A phenylalanine on a helix of the target, an FAD/FMN-containing dehydrogenase from Ferrimonas, is the landmark of this site. Around it lie methionines and isoleucines, bordered by lysines and aspartates. The binder is a 78-residue minibinder.

Target sequence: MKKYLVAAALSAATVFPAAALEMGQPLPYLTLEDQHGGAHSLTGNVHTLLFTRDKGGSDVASAALDGVEQAQLEAKQVVYVADISIMPSIITSMFALPKMRKQPWLTLMDDKGDATANFPHQTNEVTMVRFENGNVADIQYFSDGAELKTALAL

Starting binder: SDDDDDDEKRAKVYRVLERFRPKIERLKRRKRAAGGGDADKLERRIDRLYDRMYDILWDGWNTLSPNVLAKKLEEVVN

The predicted pose of the binder on its target:
Amino acid sequence: MKKYLVAAALSAATVFPAAALEMGQPLPYLTLEDQHGGAHSLTGNVHTLLFTRDKGGSDVASAALDGVEQAQLEAKQVVYVADISIMPSIITSMFALPKMRKQPWLTLMDDKGDATANFPHQTNEVTMVRFENGNVADIQYFSDGAELKTALAL
Amino acid sequence: SDDDDDDEKRAKVYRVLERFRPKIERLKRRKRAAGGGDADKLERRIDRLYDRMYDILWDGWNTLSPNVLAKKLEEVVN
């Protein structure tokens, strides 16, 4: 009898993405800064997470949040997270932050792209993640700000 | 590779920003010396320059070559 039982222990089939926003998983612990330098920890008080990774997604989110105040997002437990690591942080600080600081909502920023590297995303879209009992219950993508605003009941 | 393109893009963009900063500082000094409506006009011009640079950088960072991106930015600065 050959000693080939070791091949069955290849375990490579059990590779899991670390700390991803996947159906049934909890929101990973993250602390991110907003555009005003305020630190925010993403914990069990998030019912809806909006995520963007590019300008097209950011434009959709901005259209959806046009006329929306941060207090309205907080009342619905909506958090907006943006990966802004496409450009070097010096460029982002010079050009993007002054504009974002004029917006009446908070953007939580991943300036290096590491914290949100495993977040679900699609080019030029906003990812909307819904949580139930602290776990991911739904993941949707929006390319139109009006449709996203309707989905958020804003 | 991605790293080599990023290094060249940073270098070309930063050279343009070396000309952008003193242009902005001159406009800011003129705004501080101006009164009323002239100061308001200078402030709006500064804002438009920042907005034009921002739009080019956000749209073009991953989609334009270093040379094309730098040229578009130079058109704002010049």
């Amino acid at each position: 009898m050959k000693k080939y039982l070791v091949a069955a222990a290849l375990s490579a089939a059990t590779v899991f993405p670390a700390a991803a926003l996947e159906m049934g998983q909890p929101l990973p612990y993250l602390t991110l800064e907003d555009q005003h330098g305020g630190a925010h920890s993403l914990t069990g008080n998030v019912h809806t997470l909006l995520f963007t990774r590019d300008k097209g997604g950011s434009d959709v989110a901005s259209a959806a949040l046009d006329g929306v105040e941060q207090a309205q997002l907080e009342a619905k437990q909506v958090v907006y997270v943006a990966d802004i690591s496409i450009m070097p942080s010096i460029i982002t600080s010079m050009f993007a932050l002054p504009k974002m600081r004029k917006q009446p909502w908070l953007t939580l920023m991943d300036d290096k792209g590491d914290a949100t590297a495993n977040f679900p995303h699609q080019t030029n879209e906003v990812t909307m993640v819904r949580f139930e009992n602290g776990n991911v219950a739904d993941i949707q993508y929006f390319s139109d700000g009006a449709e996203l605003k309707t989905a958020l009941a804003l | 590779s991605d790293d080599d393109d990023d290094d060249e893009k940073r270098a070309k963009v930063y050279r343009v920003l070396e000309r952008f900063r003193p242009k902005i500082e001159r406009l800011k000094r003129r705004k501080r010396a101006a009164g009323g409506g002239d100061a308001d006009k200078l402030e709006r011009r500064i804002d438009r320059l920042y907005d034009r640079m921002y739009d080019i950088l956000w749209d073009g960072w991953n989609t334009l070559s270093p040379n094309v991106l730098a040229k578009k930015l130079e058109e704002v600065v010049n």

All structures and outcomes here are computed by a prediction model, and real binding may differ. Each mutant is compared with the parent, the best design so far.

## Mutant 1: p.Tyr54Leu

Tyr54, on the binder's second helix, rests against target Phe95 and Ala96. Upon p.Tyr54Leu, the complex is predicted to form far more readily, and this becomes the parent.

Leucine keeps both contacts and adds target Lys55 and Met87. Binder Glu43 and Asp47 gain salt bridges to target Lys102, although binder Arg10 leaves target Pro88 and binder Asp55 nears the like-charged target Asp59. The smaller side chain probably lets the helix seat better.

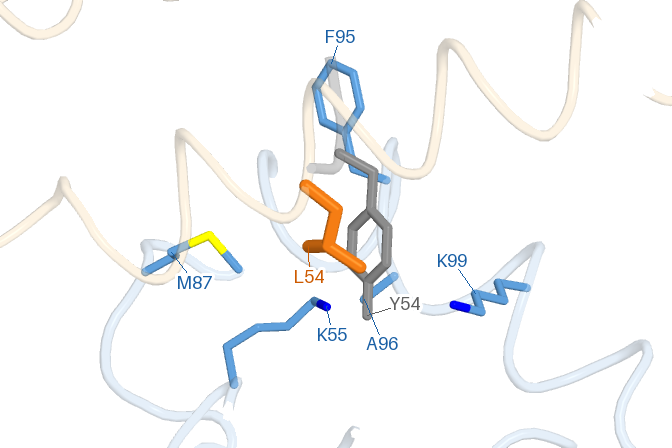
p.Tyr54Leu near target Lys55, Met87, Phe95 and Ala96, with the old side chain gray, the new one orange and target residues blue. These views use one predicted model apiece and draw its polar contacts as dashes; only those that persist from model to model count as bonds in the text.

## Mutant 2: p.Trp58Ala

Trp58, a turn further along, spans target Asp54, Lys55, Ser58, Ile84, Ile86 and Met87. The predicted outcome of p.Trp58Ala for engagement is a loss, so the parent stays.

Alanine reaches only Lys55, and binder Trp61 loses target Ile86, though Arg10 regains Pro88. A methyl group presumably cannot replace the broad indole.

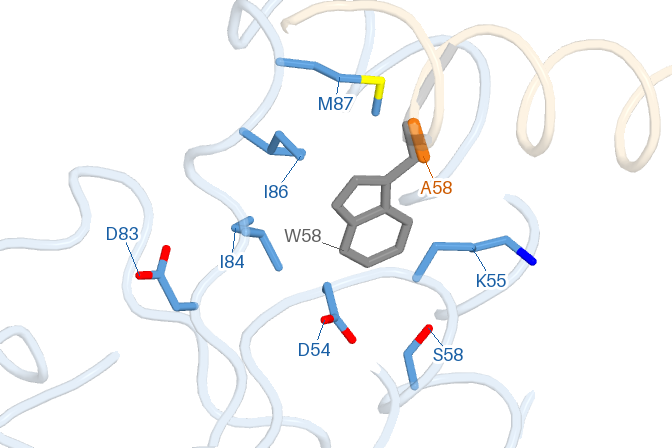
p.Trp58Ala beside target Lys55, Ile84, Ile86 and Met87.

## Mutant 3: p.Met53Phe

Binder Met53 leans on target Phe95. Placed in the parent, p.Met53Phe shifts predicted binding sharply for the worse and is dropped.

The mutant has no reliable placement on the target. A rigid ring may not fit where flexible methionine does.

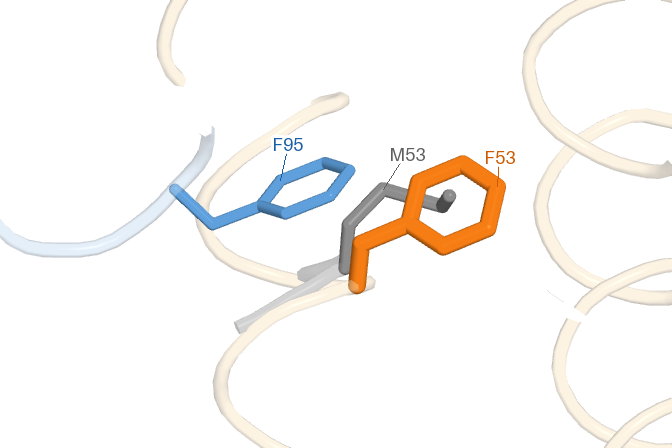
p.Met53Phe, overlaid on the parent's pose, beside target Phe95.

## Mutant 4: p.Leu54Met

Binder Leu54 touches target Lys55, Met87, Phe95 and Ala96. The model flags p.Leu54Met as a possible large affinity loss, and leucine stays.

Methionine keeps the hydrophobic contacts but misses Lys55. Binder Asp55 moves away from target Asp59, to no net benefit. Leucine's compact, branched shape may fill this space better.

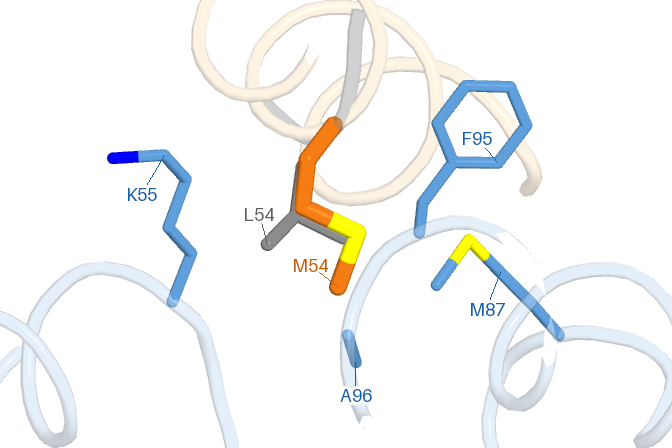
p.Leu54Met among target Lys55, Met87, Phe95 and Ala96.

## Mutant 5: p.Leu54Phe

The same leucine, lying between target Lys55 and Phe95, now becomes aromatic. Upon p.Leu54Phe, the modelled complex forms less readily, and the parent stands.

Phenylalanine also misses Lys55. Arg10 regains Pro88, but the salt bridges from binder Glu43 and Asp47 to target Lys102, and from binder Asp51 to target Lys99, disappear. Like tyrosine, this ring may hold the helix slightly out of place.

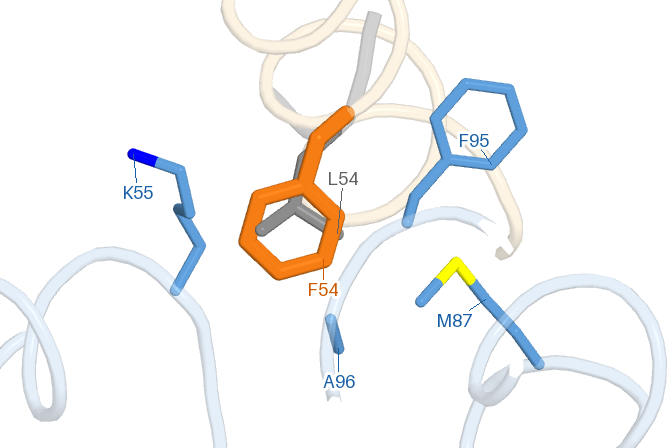
p.Leu54Phe among target Lys55, Met87, Phe95 and Ala96.

## Mutant 6: p.Met53Glu

Here an acid replaces the binder methionine next to target Phe95. The computed outcome of p.Met53Glu is a large loss of engagement, so it is discarded.

Glutamate still touches Phe95, but probably pays to shed water beside a nonpolar ring. Together with the phenylalanine mutant, this suggests that position 53 needs both flexibility and hydrophobicity.

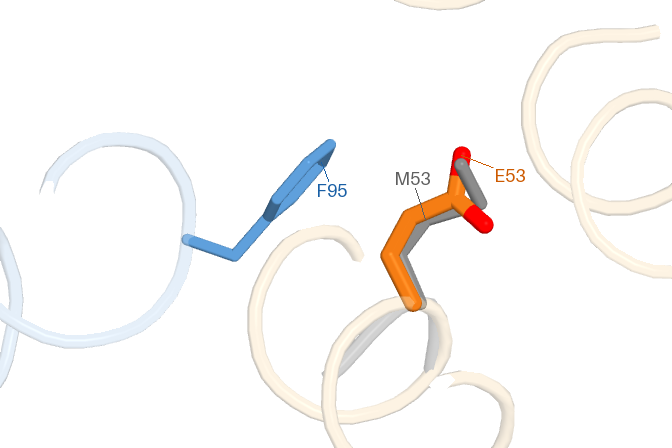
p.Met53Glu beside target Phe95.

## Mutant 7: p.Leu57Ile

Leu57, on the second helix, sits against target Ile91 and Phe95. In the parent, p.Leu57Ile gives a strongly unfavorable shift in predicted binding, and leucine is kept.

The model cannot dock this mutant with confidence. Isoleucine has the same volume but branches nearer the backbone, which may spoil a close fit.

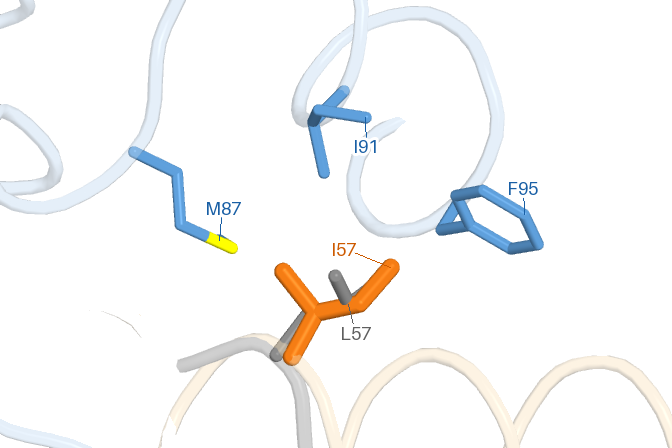
p.Leu57Ile near target Met87, Ile91 and Phe95.

## Mutant 8: p.Leu57Phe

A larger side chain now takes that leucine's place against target Ile91 and Phe95. The prediction for p.Leu57Phe flags a possible affinity loss, leaving the parent unchanged.

The ring adds target Met87, but binder Trp58 loses target Ile84, and binder Trp61 loses Ile86 and Met87. The extra bulk seems to lift its neighbors off the target loop.

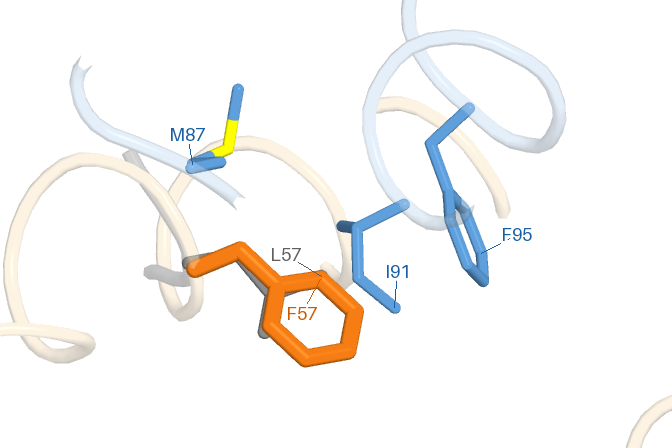
p.Leu57Phe against target Met87, Ile91 and Phe95.

## Mutant 9: p.Asn62Phe

Asn62, in the binder loop after the second helix, only grazes target Ile86. Upon p.Asn62Phe, the complex is expected to form much less readily, so asparagine remains.

Phenylalanine does settle on Ile86, but binder Trp58 loses target Ser58 and Ile84, and binder Asp55 moves away from target Asp59. The new contact apparently disturbs more valuable packing.

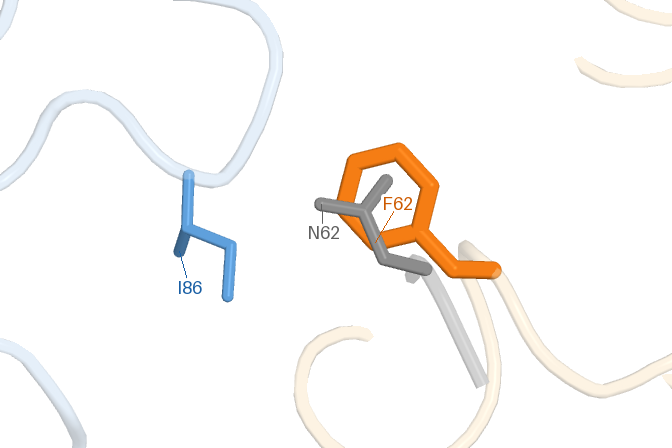
p.Asn62Phe beside target Ile86.

## Mutant 10: p.Asp59Asn

The binder's own Asp59, late in the second helix, brushes target Lys55. The predicted outcome of p.Asp59Asn is an improvement in engagement, and it joins Leu54 in the new parent.

Asparagine lies against Lys55, and binder Arg10 returns to target Pro88. Removing an acid near a lysine might look costly, but the target has its own Asp54 and Asp59 nearby, so a neutral amide may ease repulsion.

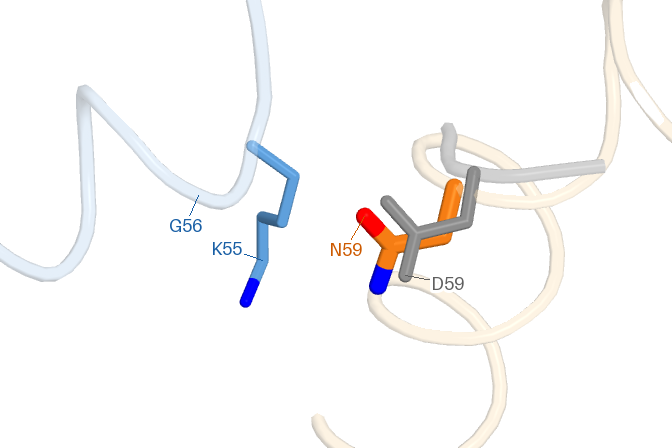
p.Asp59Asn beside target Lys55 and Gly56.

## Mutant 11: p.Trp58Ala

In the new parent, binder Trp58 still stretches from target Asp54, Lys55 and Ser58 to Ile84, Ile86 and Met87. Here p.Trp58Ala shifts modelled binding steeply downward and is set aside.

Alanine touches just Lys55 and Met87. The loss in both backgrounds argues that the indole's coverage matters.

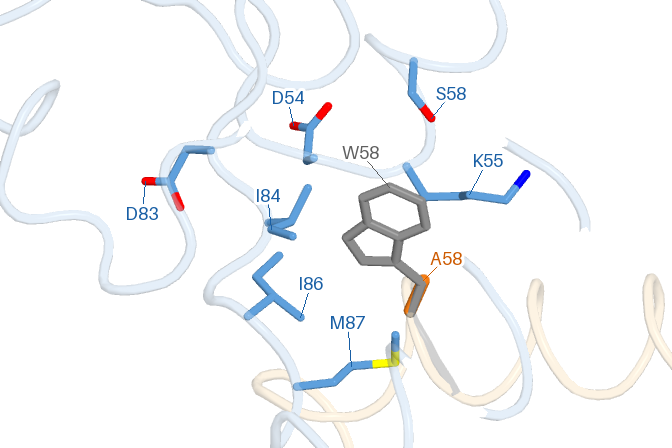
p.Trp58Ala near target Asp54, Lys55, Ser58, Ile84, Ile86 and Met87.

## Mutant 12: p.Leu17Ile

Leu17, on the binder's first helix, meets target Met94 and Phe95. The model marks p.Leu17Ile as probably neutral for affinity, and the parent is retained.

Isoleucine holds both contacts and adds target Ile91. This spot seems more forgiving of branching than position 57.

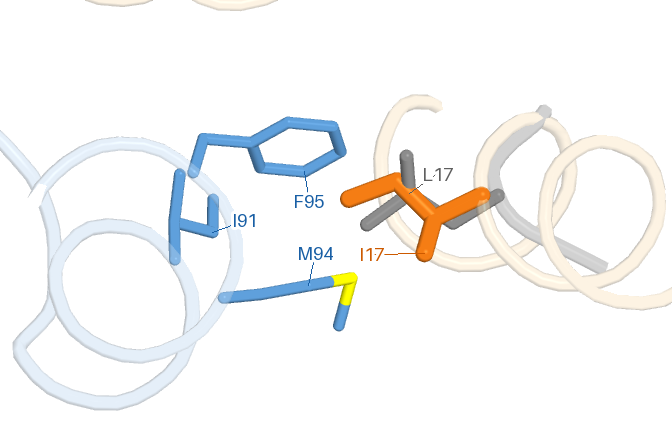
p.Leu17Ile against target Ile91, Met94 and Phe95.

## Mutant 13: p.Asp51Ala

Asp51, on the second helix, forms a salt bridge with target Lys99. Upon p.Asp51Ala, the computed complex forms far less readily, so aspartate stays.

Alanine makes no lasting contact with the target, and the other contacts hold. The missing charge pair is the likely cause.

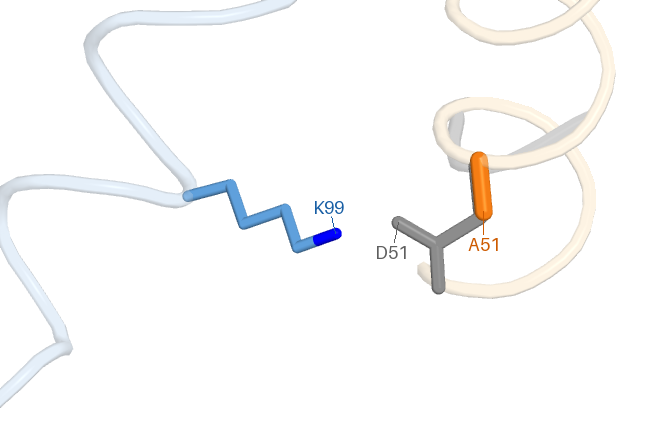
p.Asp51Ala near target Lys99.

## Mutant 14: p.Leu57Phe

Binder Leu57 still contacts target Ile91 and Phe95, now in the Asn59 background. The expected outcome of p.Leu57Phe is a large loss of engagement, and it is not kept.

Again the ring gains target Met87 while binder Trp61 loses Ile86 and Met87. Binder Tyr14 also leaves target Ile91, though binder Asn62 picks up Ile86. Crowding remains the likeliest explanation.

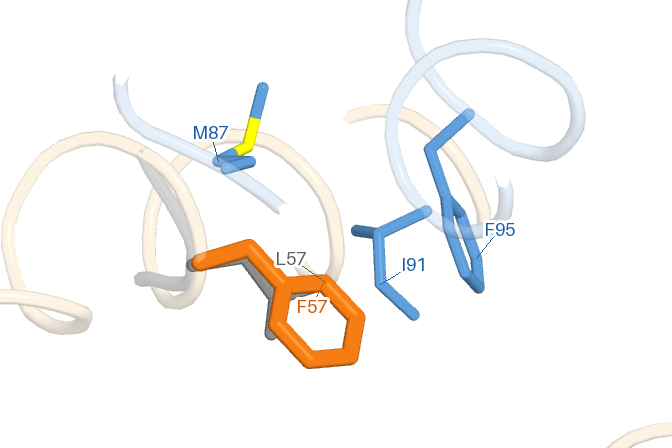
p.Leu57Phe among target Met87, Ile91 and Phe95.

## Mutant 15: p.Phe20Ile

Phe20, on the first helix, lays its ring against target Phe95. Introduced into the parent, p.Phe20Ile makes predicted binding much less favorable and is dropped.

Isoleucine finds no stable contact, probably being too short. Binder Asn59 also loses target Lys55, while binder Asp51 pairs with that lysine and approaches the like-charged target Asp59.

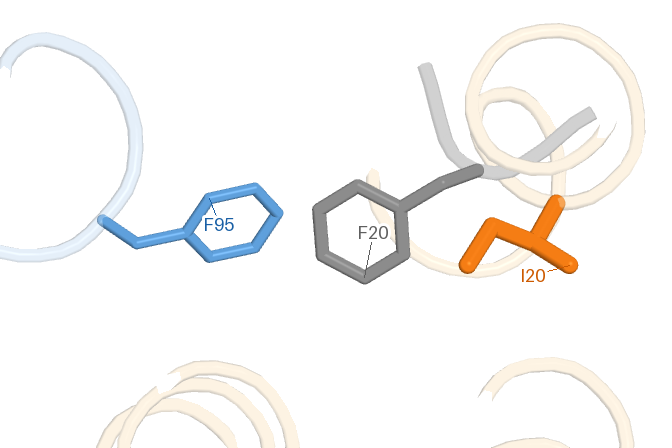
p.Phe20Ile near target Phe95.

## Mutant 16: p.Trp61Met

Trp61, at the end of the second helix, covers target Ile86, Met87 and Pro88. The model flags p.Trp61Met as a possible major affinity loss, and tryptophan stays.

No trustworthy pose emerges, so contacts cannot explain the result. Plausibly, a thin, flexible chain cannot stand in for a flat ring against this loop.

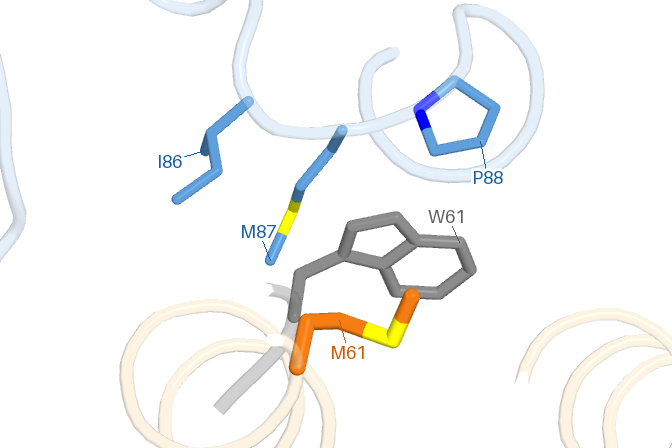
p.Trp61Met near target Ile86, Met87 and Pro88.

## What this target wants

The best design is p.Tyr54Leu/p.Asp59Asn, predicted to bind far better than the start, with a confidently modelled interface.

Final binder: SDDDDDDEKRAKVYRVLERFRPKIERLKRRKRAAGGGDADKLERRIDRLYDRMLDILWNGWNTLSPNVLAKKLEEVVN

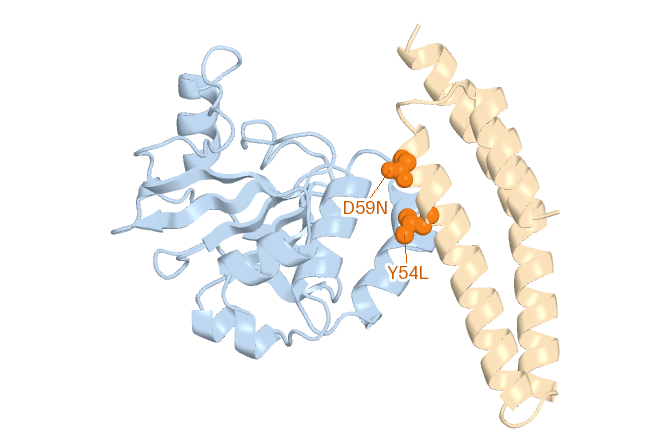
The final complex, with the target pale blue, the binder pale orange and the mutated side chains, Leu54 and Asn59, as orange spheres.

The predictions favor a closely fitted hydrophobic collar around target Phe95: aromatic Phe20, flexible Met53, leucines at binder positions 54 and 57, and leucine or isoleucine at 17. Binder Tyr50 joins this collar, while Tyr14 and Arg10 contact target Ile91 and Pro88, though none of these three is tested. Along the target loop from Ile84 to Pro88, the model prefers the broad rings of Trp58 and Trp61.

At the rim, the predictions favor an acid at binder position 51 facing target Lys99 and a neutral amide at 59 beside target Lys55. Binder Asp47 also pairs with target Lys102, but is never mutated.

They argue against rings at binder positions 53, 54, 57 and 62, an acid at 53, methionine at 54, isoleucine at 20 or 57, and shrinking either tryptophan. On this surface, an added contact seems worth little if it unseats the neighbors.